# A nanobody against a RelE/ParE family toxin

The target is a type II toxin-antitoxin system RelE/ParE family toxin from Coriobacteriales.

Target sequence: MAYSIQQTQGFSDQLEDTVDYILTTLHSPQAARSLLDAYEQTLRLIKQSPTWLPVDQAASARFDTVIYKVSVRSYLLRYWVDEASSTVHLISFRHQSRDYTTFMDHDAADEN

Starting nanobody, numbered sequentially along the chain: EVQLVESGGGLVQAGGSLRLSCVASGIISDDNFVAWYRQPPGNERDWVATIWGDLRFRADSVKGRFTVSRDNAKNTLYLQMNSLEPEDTATYYCWDFDNDIWGQGTLVTVSS

Here is the predicted structure of the unmutated complex.
Amino acid sequence: MAYSIQQTQGFSDQLEDTVDYILTTLHSPQAARSLLDAYEQTLRLIKQSPTWLPVDQAASARFDTVIYKVSVRSYLLRYWVDEASSTVHLISFRHQSRDYTTFMDHDAADEN
Amino acid sequence: EVQLVESGGGLVQAGGSLRLSCVASGIISDDNFVAWYRQPPGNERDWVATIWGDLRFRADSVKGRFTVSRDNAKNTLYLQMNSLEPEDTATYYCWDFDNDIWGQGTLVTVSS
């Protein structure tokens, strides 16, 4: 069974902000390329076996749904899986040192 | 071997629109990291927008005004520039990171 990938607006904005920071502030197209390679590889892994990756236990308990997390270089990618539609919903892309409260209060409640 | 040729630059009044094209002479796959950069007179090249597979990224300074796209059948990338401002005046370059190839550039002049 093949899973499709959907991105929330919050996820898309966070990824775009990340790439902008790397290219505009850090002036490092190599780092941007490396991140995007890792991101694409991670998406392929998620599509193969979305429920085999680590669970964010605190987020899952708070929102009463299984939320997964996986590292992409220095960033955490969070998602949940809609088995009824075979869809993976990407909801957060934030640097590992970011405030966890920001994810809990903002990304999980993102309206798009 | 890939060669890149930009076109579509010119003189436009503030508030106007232009569409730049970057035609590649070789095959560009969806995995290629291709970007638009611009160099204002007397300044360094600044990143403007990148396309990577289905993902599009733009610098904060052009969000909401510029859109990047690709036509794989024509080996062409586009930069649609709307609501142009005098600060957008620059020579615009297309860059293929994977082959480290720059185009010759196309001049955009935005008059007030």

All structures and binding effects here are model predictions, and experiments might show something different.

## Variant 1

Are the binder substitutions Asp31 to Ile, Arg56 to Asn and Asp98 to Gly together expected to enhance or reduce affinity?

They are expected to reduce it greatly, so the starting design remains the baseline. There, Asp31 in CDR1 hydrogen-bonds to target Arg33 through the backbone, Arg56 in CDR2 grazes target Glu16, and Asp98 in CDR3 forms a salt bridge with target Arg33. The variant cannot be placed reliably. Glycine cannot keep that bridge, but any of the substitutions could be responsible.

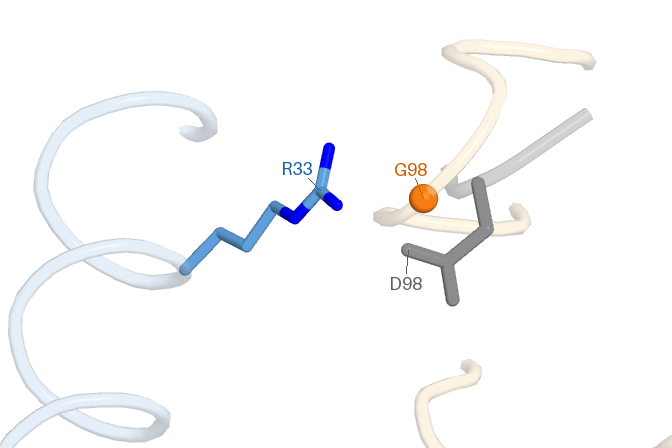
Asp98 to Gly beside target Arg33, with the old side chain gray, the new one orange and target residues blue. Here and below, any dashes link polar atoms that lie close in one sampled model; the text goes by what most predictions agree on, which may be fewer bonds.

## Variant 2

Should I prioritize Phe97 to Leu when choosing which binders to make?

Yes, predicted binding rises, and this becomes the baseline. In CDR3, Phe97 lies against target Pro29, Gln30 and Arg33, whereas leucine touches only Pro29. Fewer contacts do not explain a gain, though a smaller hydrophobic side chain may fit this helical surface more comfortably.

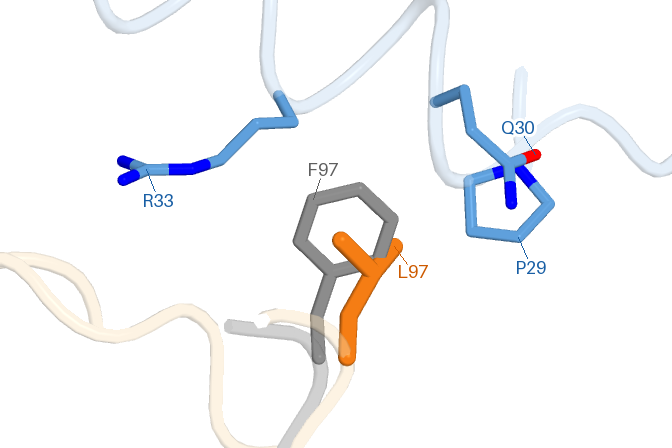
Phe97 to Leu near target Pro29, Gln30 and Arg33.

## Variant 3

Suppose Leu97 to Ile were present. Would the nanobody become a poorer binder?

Yes, a much poorer one is predicted, and Leu97 stays. Leucine rests on target Pro29, while the isoleucine variant has no dependable docking position. The two residues are equal in size, but isoleucine branches next to the backbone, which may distort the loop or crowd the contact.

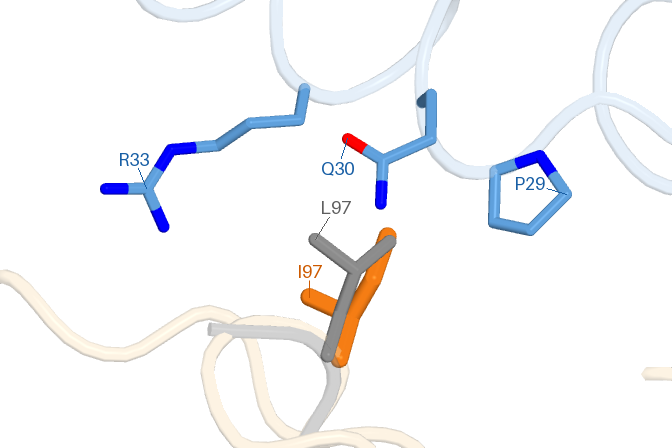
Leu97 to Ile near target Pro29, Gln30 and Arg33.

## Variant 4

In which direction does Phe57 to Lys push binding?

Sharply downward in the prediction, so the baseline holds. Phe57 in CDR2 covers target Leu15, Glu16, Val19 and Leu36, a mostly hydrophobic patch. With lysine, the complex is too uncertain to describe. Although Glu16 offers an opposite charge, replacing a broad nonpolar ring with a flexible, charged chain probably leaves the patch poorly covered.

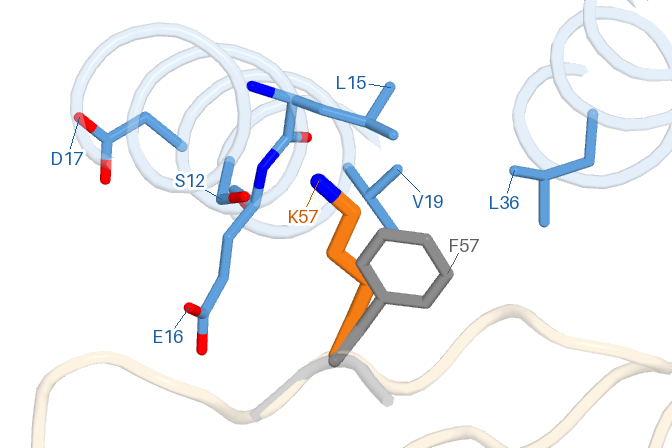
Phe57 to Lys, overlaid on the baseline's pose, with target Leu15, Glu16, Val19 and Leu36.

## Variant 5

Does Leu55 to Phe with Asp98 to Phe help, hurt or leave binding unchanged?

The pair is predicted to hurt badly and is dropped. Leu55 in CDR2 leans on target Tyr39, and Asp98 pairs with target Arg33. No trustworthy pose emerges with the two rings. Extra bulk at 55 or the missing charge at 98 could each account for this.

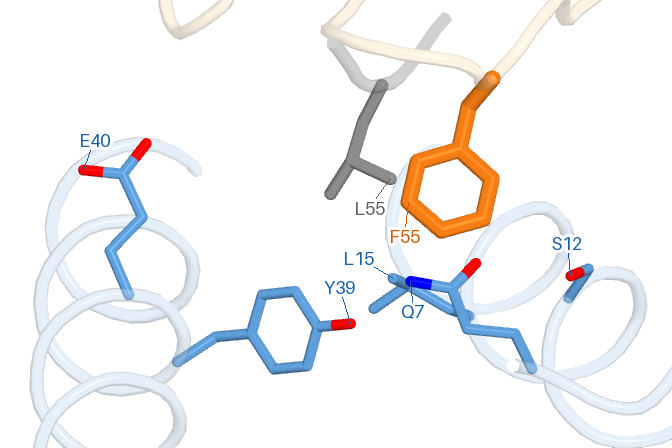
Leu55 to Phe near target Leu15, Tyr39 and Glu40.

## Variant 6

What verdict would you give Trp52 to Tyr with Gly53 to Leu?

Strongly favourable: predicted binding goes well up, and both CDR2 substitutions enter the baseline. Trp52 lies across target Arg33, Leu36, Asp37 and Glu40. Tyrosine keeps the first three and adds hydrogen bonds to Arg33 and Asp37, while Leu53 reaches Glu40 from a position that had no steady contact.

Nearby, the binder's Leu55 gains target Leu36 as its Phe33 loses it, and framework Asp60 trades a like-charge approach to target Asp20 for a backbone hydrogen bond. A ring with a hydroxyl plausibly suits this partly charged surface, but neither substitution can be credited alone.

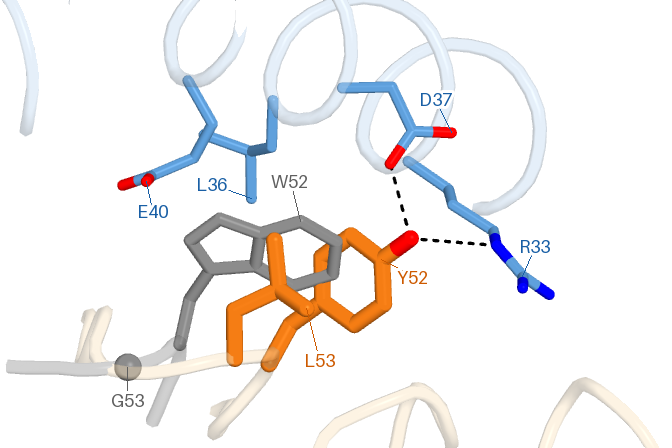
Trp52 to Tyr and Gly53 to Leu beside target Arg33, Leu36, Asp37 and Glu40.

## Variant 7

Is Tyr52 to Asn with Leu53 to Tyr expected to enhance or reduce affinity?

A large reduction is expected, and the baseline stands. Tyr52 supplies both packing and hydrogen bonds around target Arg33 and Asp37, and Leu53 meets target Glu40. The variant's placement is unresolved. Asparagine may be too short to span that surface, or tyrosine too bulky at 53.

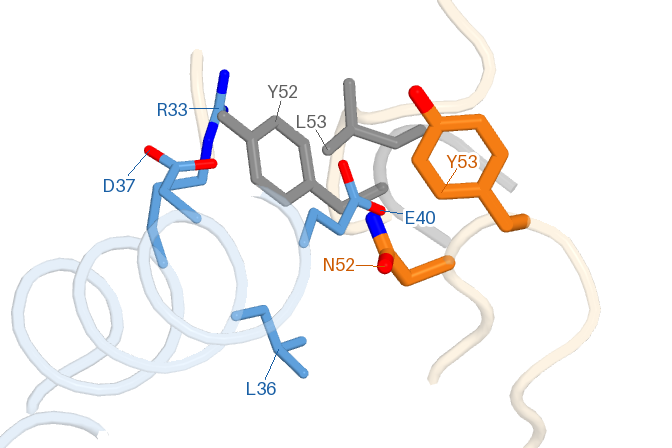
Tyr52 to Asn and Leu53 to Tyr with target Arg33, Leu36, Asp37 and Glu40.

## Variant 8

Should I prioritize a binder carrying Phe33 to Thr and Asp98 to Glu?

No, predicted binding falls steeply, so neither is kept. The binder's Phe33, in CDR1, sits against target Ala32 and Arg33, while Asp98 bridges to that same arginine. The variant finds no convincing pose. Glutamate preserves the charge, making the loss of the ring the likelier cause.

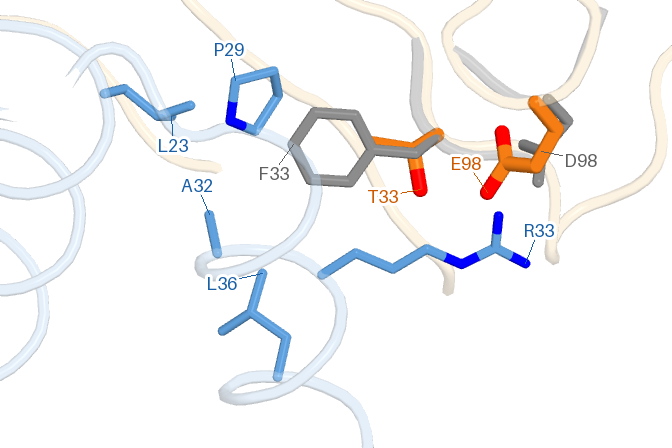
Phe33 to Thr and Asp98 to Glu, overlaid on the baseline's pose, near target Ala32, Arg33 and Leu36.

## Variant 9

Suppose Asp31 to Val, Phe33 to Leu and Tyr52 to Arg were present. Would this be a poorer binder?

Yes, it is predicted to be poorer, and the baseline is unchanged. Val31 retains the backbone hydrogen bond to target Arg33, and Leu33 still meets target Ala32 and Arg33. Arg52 gains salt bridges with target Asp37 and Glu40, but gives up tyrosine's hydrogen bonds and brings positive charge close to target Arg33. Binder Leu55 also loses target Leu36. Repulsion may offset the new bridges, though the other substitutions could contribute.

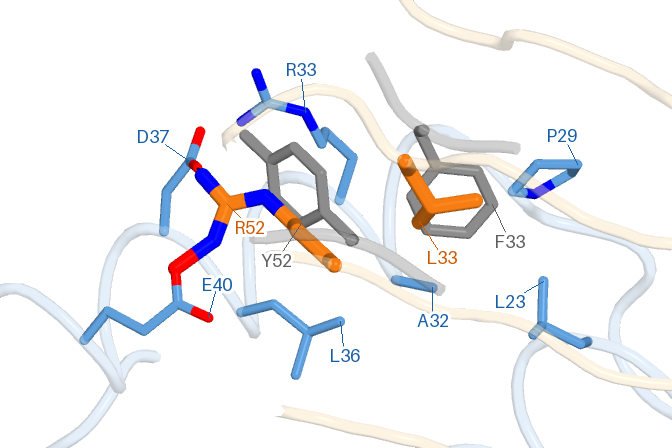
Tyr52 to Arg and Phe33 to Leu near target Ala32, Arg33, Leu36, Asp37 and Glu40.

## Variant 10

Which way does Leu55 to Trp with Asp98 to Gln push binding?

Far downward, by prediction, so both are discarded. Trp55 keeps leucine's contacts with target Leu36, Tyr39 and Glu40, adds Leu15 and hydrogen-bonds to Glu40. Its binder neighbours lose out, however: Leu53 leaves target Glu40, Phe57 leaves target Leu15, and Arg58 loses its salt bridge with target Glu16. Gln98 touches target Arg33 but cannot form a salt bridge. The large ring may displace its neighbours, and the lost charge may add to the cost.

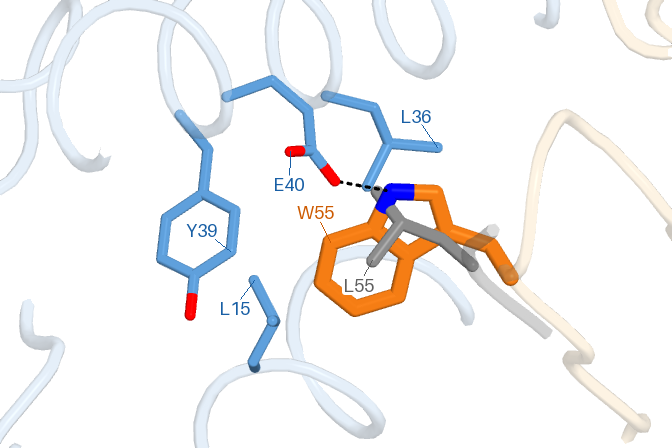
Leu55 to Trp among target Leu15, Leu36, Tyr39 and Glu40.

## Variant 11

How would you rate Phe33 to Ala, Tyr52 to Glu and Leu53 to Glu together: helpful, harmful or neutral?

They are predicted to be very harmful, and the baseline stays. The original side chains cover the target helix from Ala32 to Glu40, and without them no credible complex is modelled. The substitutions remove two rings and introduce negative charges where target Asp37 and Glu40 would probably repel them.

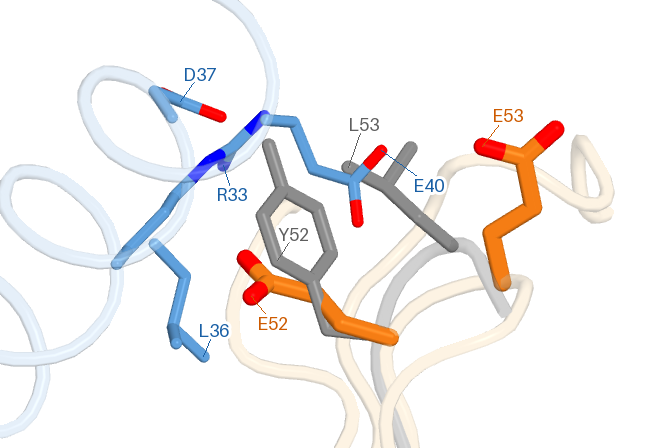
Tyr52 to Glu and Leu53 to Glu, overlaid on the baseline's pose, with target Arg33, Leu36, Asp37 and Glu40.

## Variant 12

What is your verdict on Phe57 to Trp, Arg58 to Pro and Leu97 to Tyr?

Very unfavourable: predicted binding goes well down, and none is adopted. In the baseline, Phe57 covers the patch around target Val19, Arg58 in CDR2 pairs with target Glu16, and Leu97 now lies against target Gln30 and Arg33. The variant cannot be docked with confidence. Larger rings may crowd either site, and proline may disrupt the backbone.

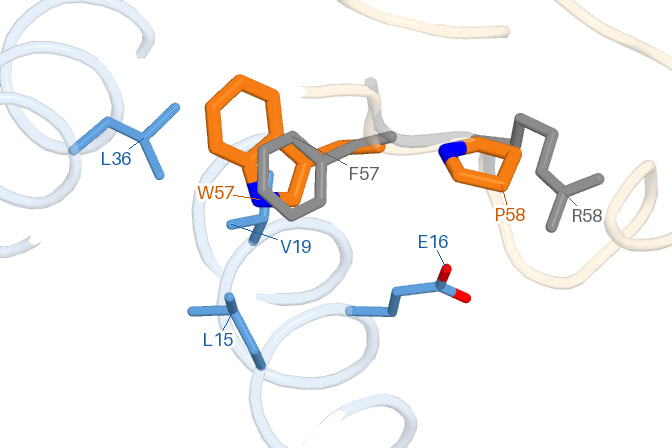
Phe57 to Trp and Arg58 to Pro, overlaid on the baseline's pose, near target Leu15, Glu16, Val19 and Leu36.

## Variant 13

Is Tyr52 to Trp with Arg58 to Ile expected to enhance or reduce affinity?

It is expected to do neither, so the baseline is retained. Trp52 lacks tyrosine's hydrogen bonds but covers target Arg33, Leu36, Asp37 and Glu40. Ile58 gives up the bridge to target Glu16 and only brushes target Asp20. Unless opposing effects cancel, neither those hydrogen bonds nor the bridge is essential. This also hints that Leu53, still present, matters to the gain in variant 6.

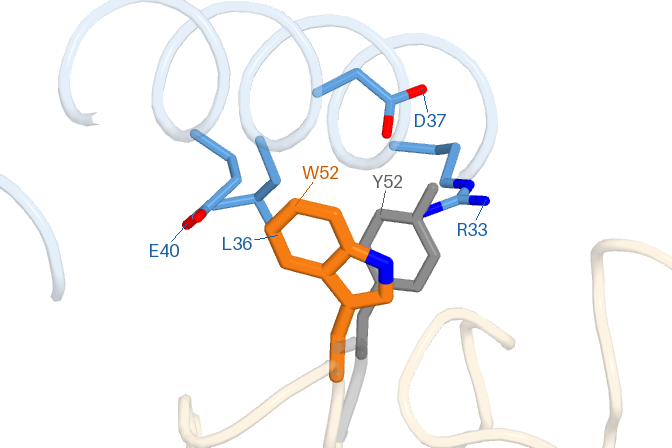
Tyr52 to Trp beside target Arg33, Leu36, Asp37 and Glu40.

## Variant 14

Should I prioritize the combination of Asp31 to Leu, Tyr52 to Pro and Leu97 to Trp?

No, predicted binding drops heavily, and the baseline holds. All three original residues contact target Arg33, and the variant's position on the target is uncertain. Proline removes the ring at 52 and constrains the loop, while tryptophan adds bulk where leucine already outperforms phenylalanine. Their separate effects are unknown.

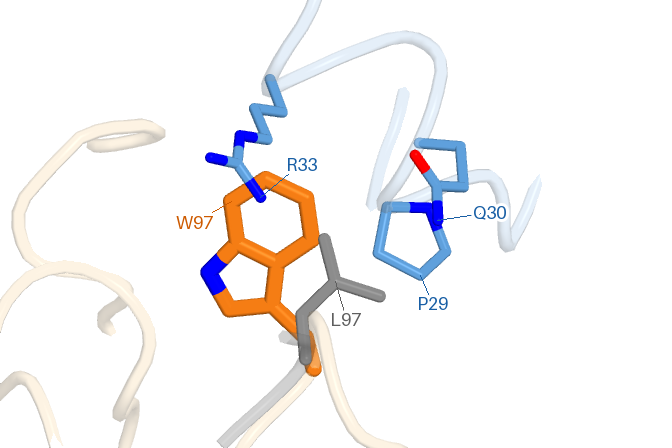
Leu97 to Trp, overlaid on the baseline's pose, near target Pro29, Gln30 and Arg33.

## Variant 15

Suppose Asp98 to Glu were present alone. Would the nanobody become a poorer binder?

No, it is predicted to be about as good as before, and Asp98 stays in the baseline. The longer acid keeps the salt bridge with target Arg33, and framework Trp47 picks up target Thr24. This tolerance points to Phe33 to Thr as the main problem in variant 8.

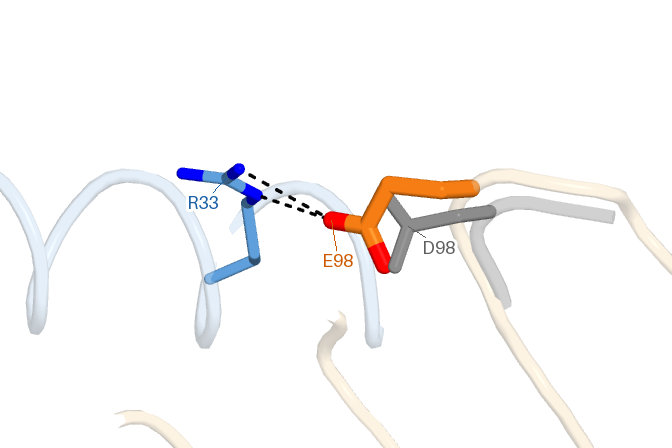
Asp98 to Glu beside target Arg33.

## Variant 16

In which direction does Asp31 to Gly with Phe57 to Tyr push binding?

Steeply downward in the model, so the pair is set aside. Gly31 keeps the backbone hydrogen bond to target Arg33, and Tyr57 touches the same target residues as phenylalanine. Binder Arg58 loses its bridge to target Glu16, but variant 13 tolerates that, so the contacts do not explain the drop. A hydroxyl in a hydrophobic patch or a more flexible CDR1 might be responsible.

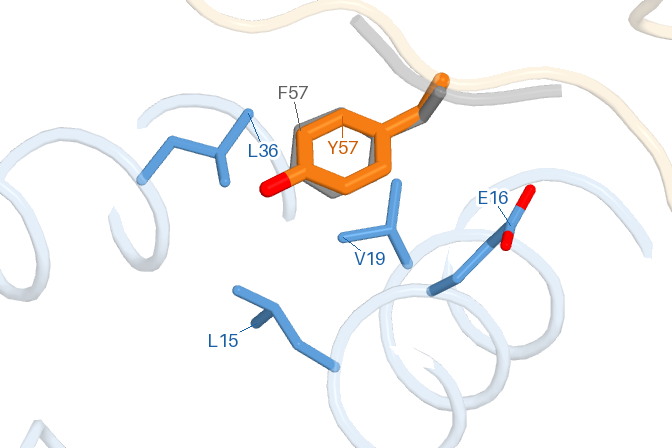
Phe57 to Tyr with target Leu15, Glu16, Val19 and Leu36.

## Variant 17

Does Leu53 to Met with Leu55 to Ala help, hurt or make no difference?

It is predicted to hurt, leaving the baseline in place. Met53 preserves the contact with target Glu40, but Ala55 loses leucine's hold on target Leu36, Tyr39 and Glu40. Binder Tyr52 also stops packing against target Asp37. An underfilled site at 55 is a plausible cause, although methionine is not tested separately.

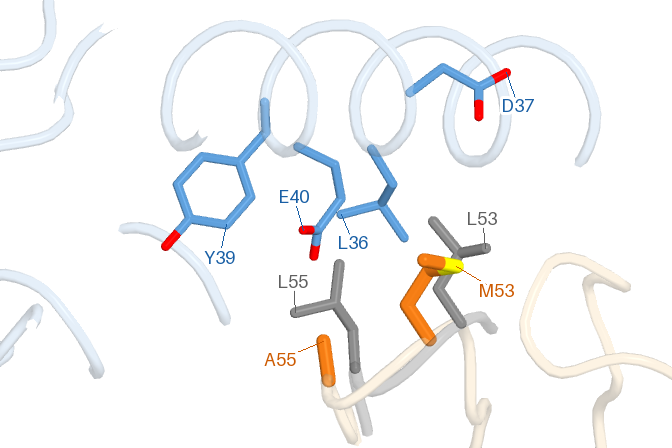
Leu55 to Ala and Leu53 to Met near target Leu36, Asp37, Tyr39 and Glu40.

## Variant 18

What verdict would you give Phe57 to Leu with Asp98 to Glu?

Unfavourable: predicted binding goes down, and the baseline is kept. Leu57 still meets target Glu16, Val19 and Leu36 but no longer reaches Leu15, while Glu98 maintains the bridge to target Arg33. Binder Asp60 loses its backbone hydrogen bond, and binder Asp54 comes near the like-charged target Glu40. Since Glu98 alone is neutral, the smaller side chain at 57 is the likely cause.

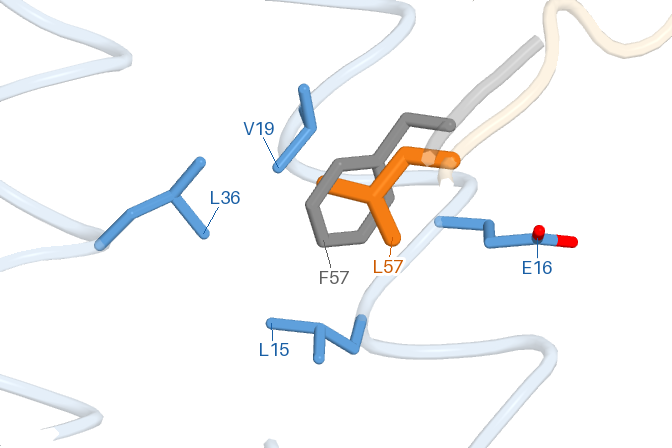
Phe57 to Leu with target Leu15, Glu16, Val19 and Leu36.

## Variant 19

Are Ser29 to Thr, Val34 to Leu and Asp98 to Glu together expected to enhance or reduce affinity?

They are expected to enhance it, and all three join the baseline. Glu98 keeps the salt bridge with target Arg33 and now also lies against that residue. Binder positions 29 and 34, in CDR1, have no steady target contact before or after. Because Glu98 alone is neutral, the CDR1 substitutions probably contribute, perhaps by shaping the loop, but the contacts do not show how.

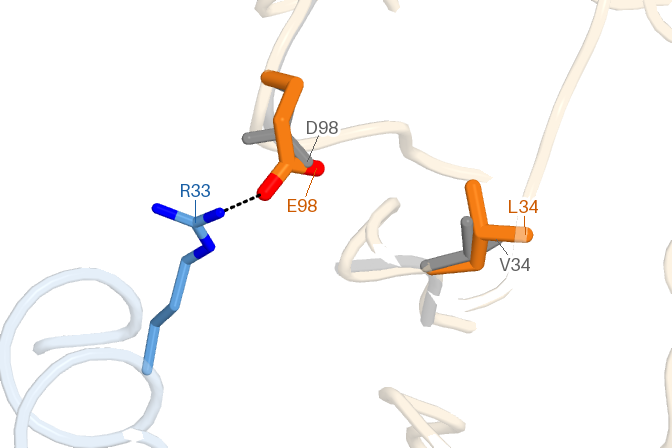
Asp98 to Glu and Val34 to Leu, shown with target Arg33.

## What the predictions favor

Variant 19 is the best design overall, with a confidently modelled interface and far better predicted binding than the start. It carries Ser29 to Thr, Val34 to Leu, Trp52 to Tyr, Gly53 to Leu, Phe97 to Leu and Asp98 to Glu.

Final sequence: EVQLVESGGGLVQAGGSLRLSCVASGIITDDNFLAWYRQPPGNERDWVATIYLDLRFRADSVKGRFTVSRDNAKNTLYLQMNSLEPEDTATYYCWDLENDIWGQGTLVTVSS

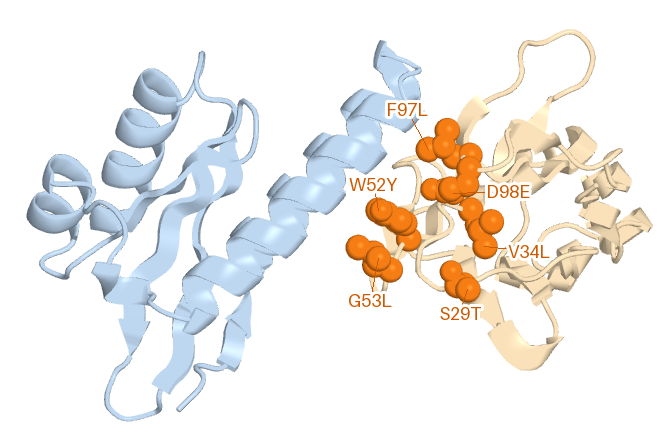
The whole final complex, with the target pale blue, the binder pale orange and side chains that differ from the start as orange spheres.

The predictions favor a binder that covers the target's helical face with closely fitted hydrophobic side chains. Phenylalanine at binder position 57 suits the patch of target Leu15, Val19 and Leu36, while phenylalanine at 33 covers target Leu23, Ala32 and Arg33. Position 52 favors an aromatic ring, tyrosine or apparently tryptophan, across target Arg33, Leu36 and Asp37. Leucines suit position 53 against target Glu40, position 55 against target Leu36, Tyr39 and Glu40, and position 97 against target Gln30 and Arg33. An acid at 98, either aspartate or glutamate, pairs with target Arg33.

Other binder residues complete the modelled interface but are not varied. Trp47 lies against target Asp20 and Leu23, Trp95 meets target Pro29, Asp60 makes a backbone hydrogen bond with target Asp20, and Lys63 forms salt bridges with target Asp13 and Glu16.

The clearest things to avoid are lysine or a smaller side chain at 57, isoleucine or phenylalanine at 97, and a small polar residue at 33. With less certainty, because the substitutions come in combinations, the predictions also disfavor a nonaromatic residue at 52, a much larger or smaller one at 55, and loss of the negative charge at 98.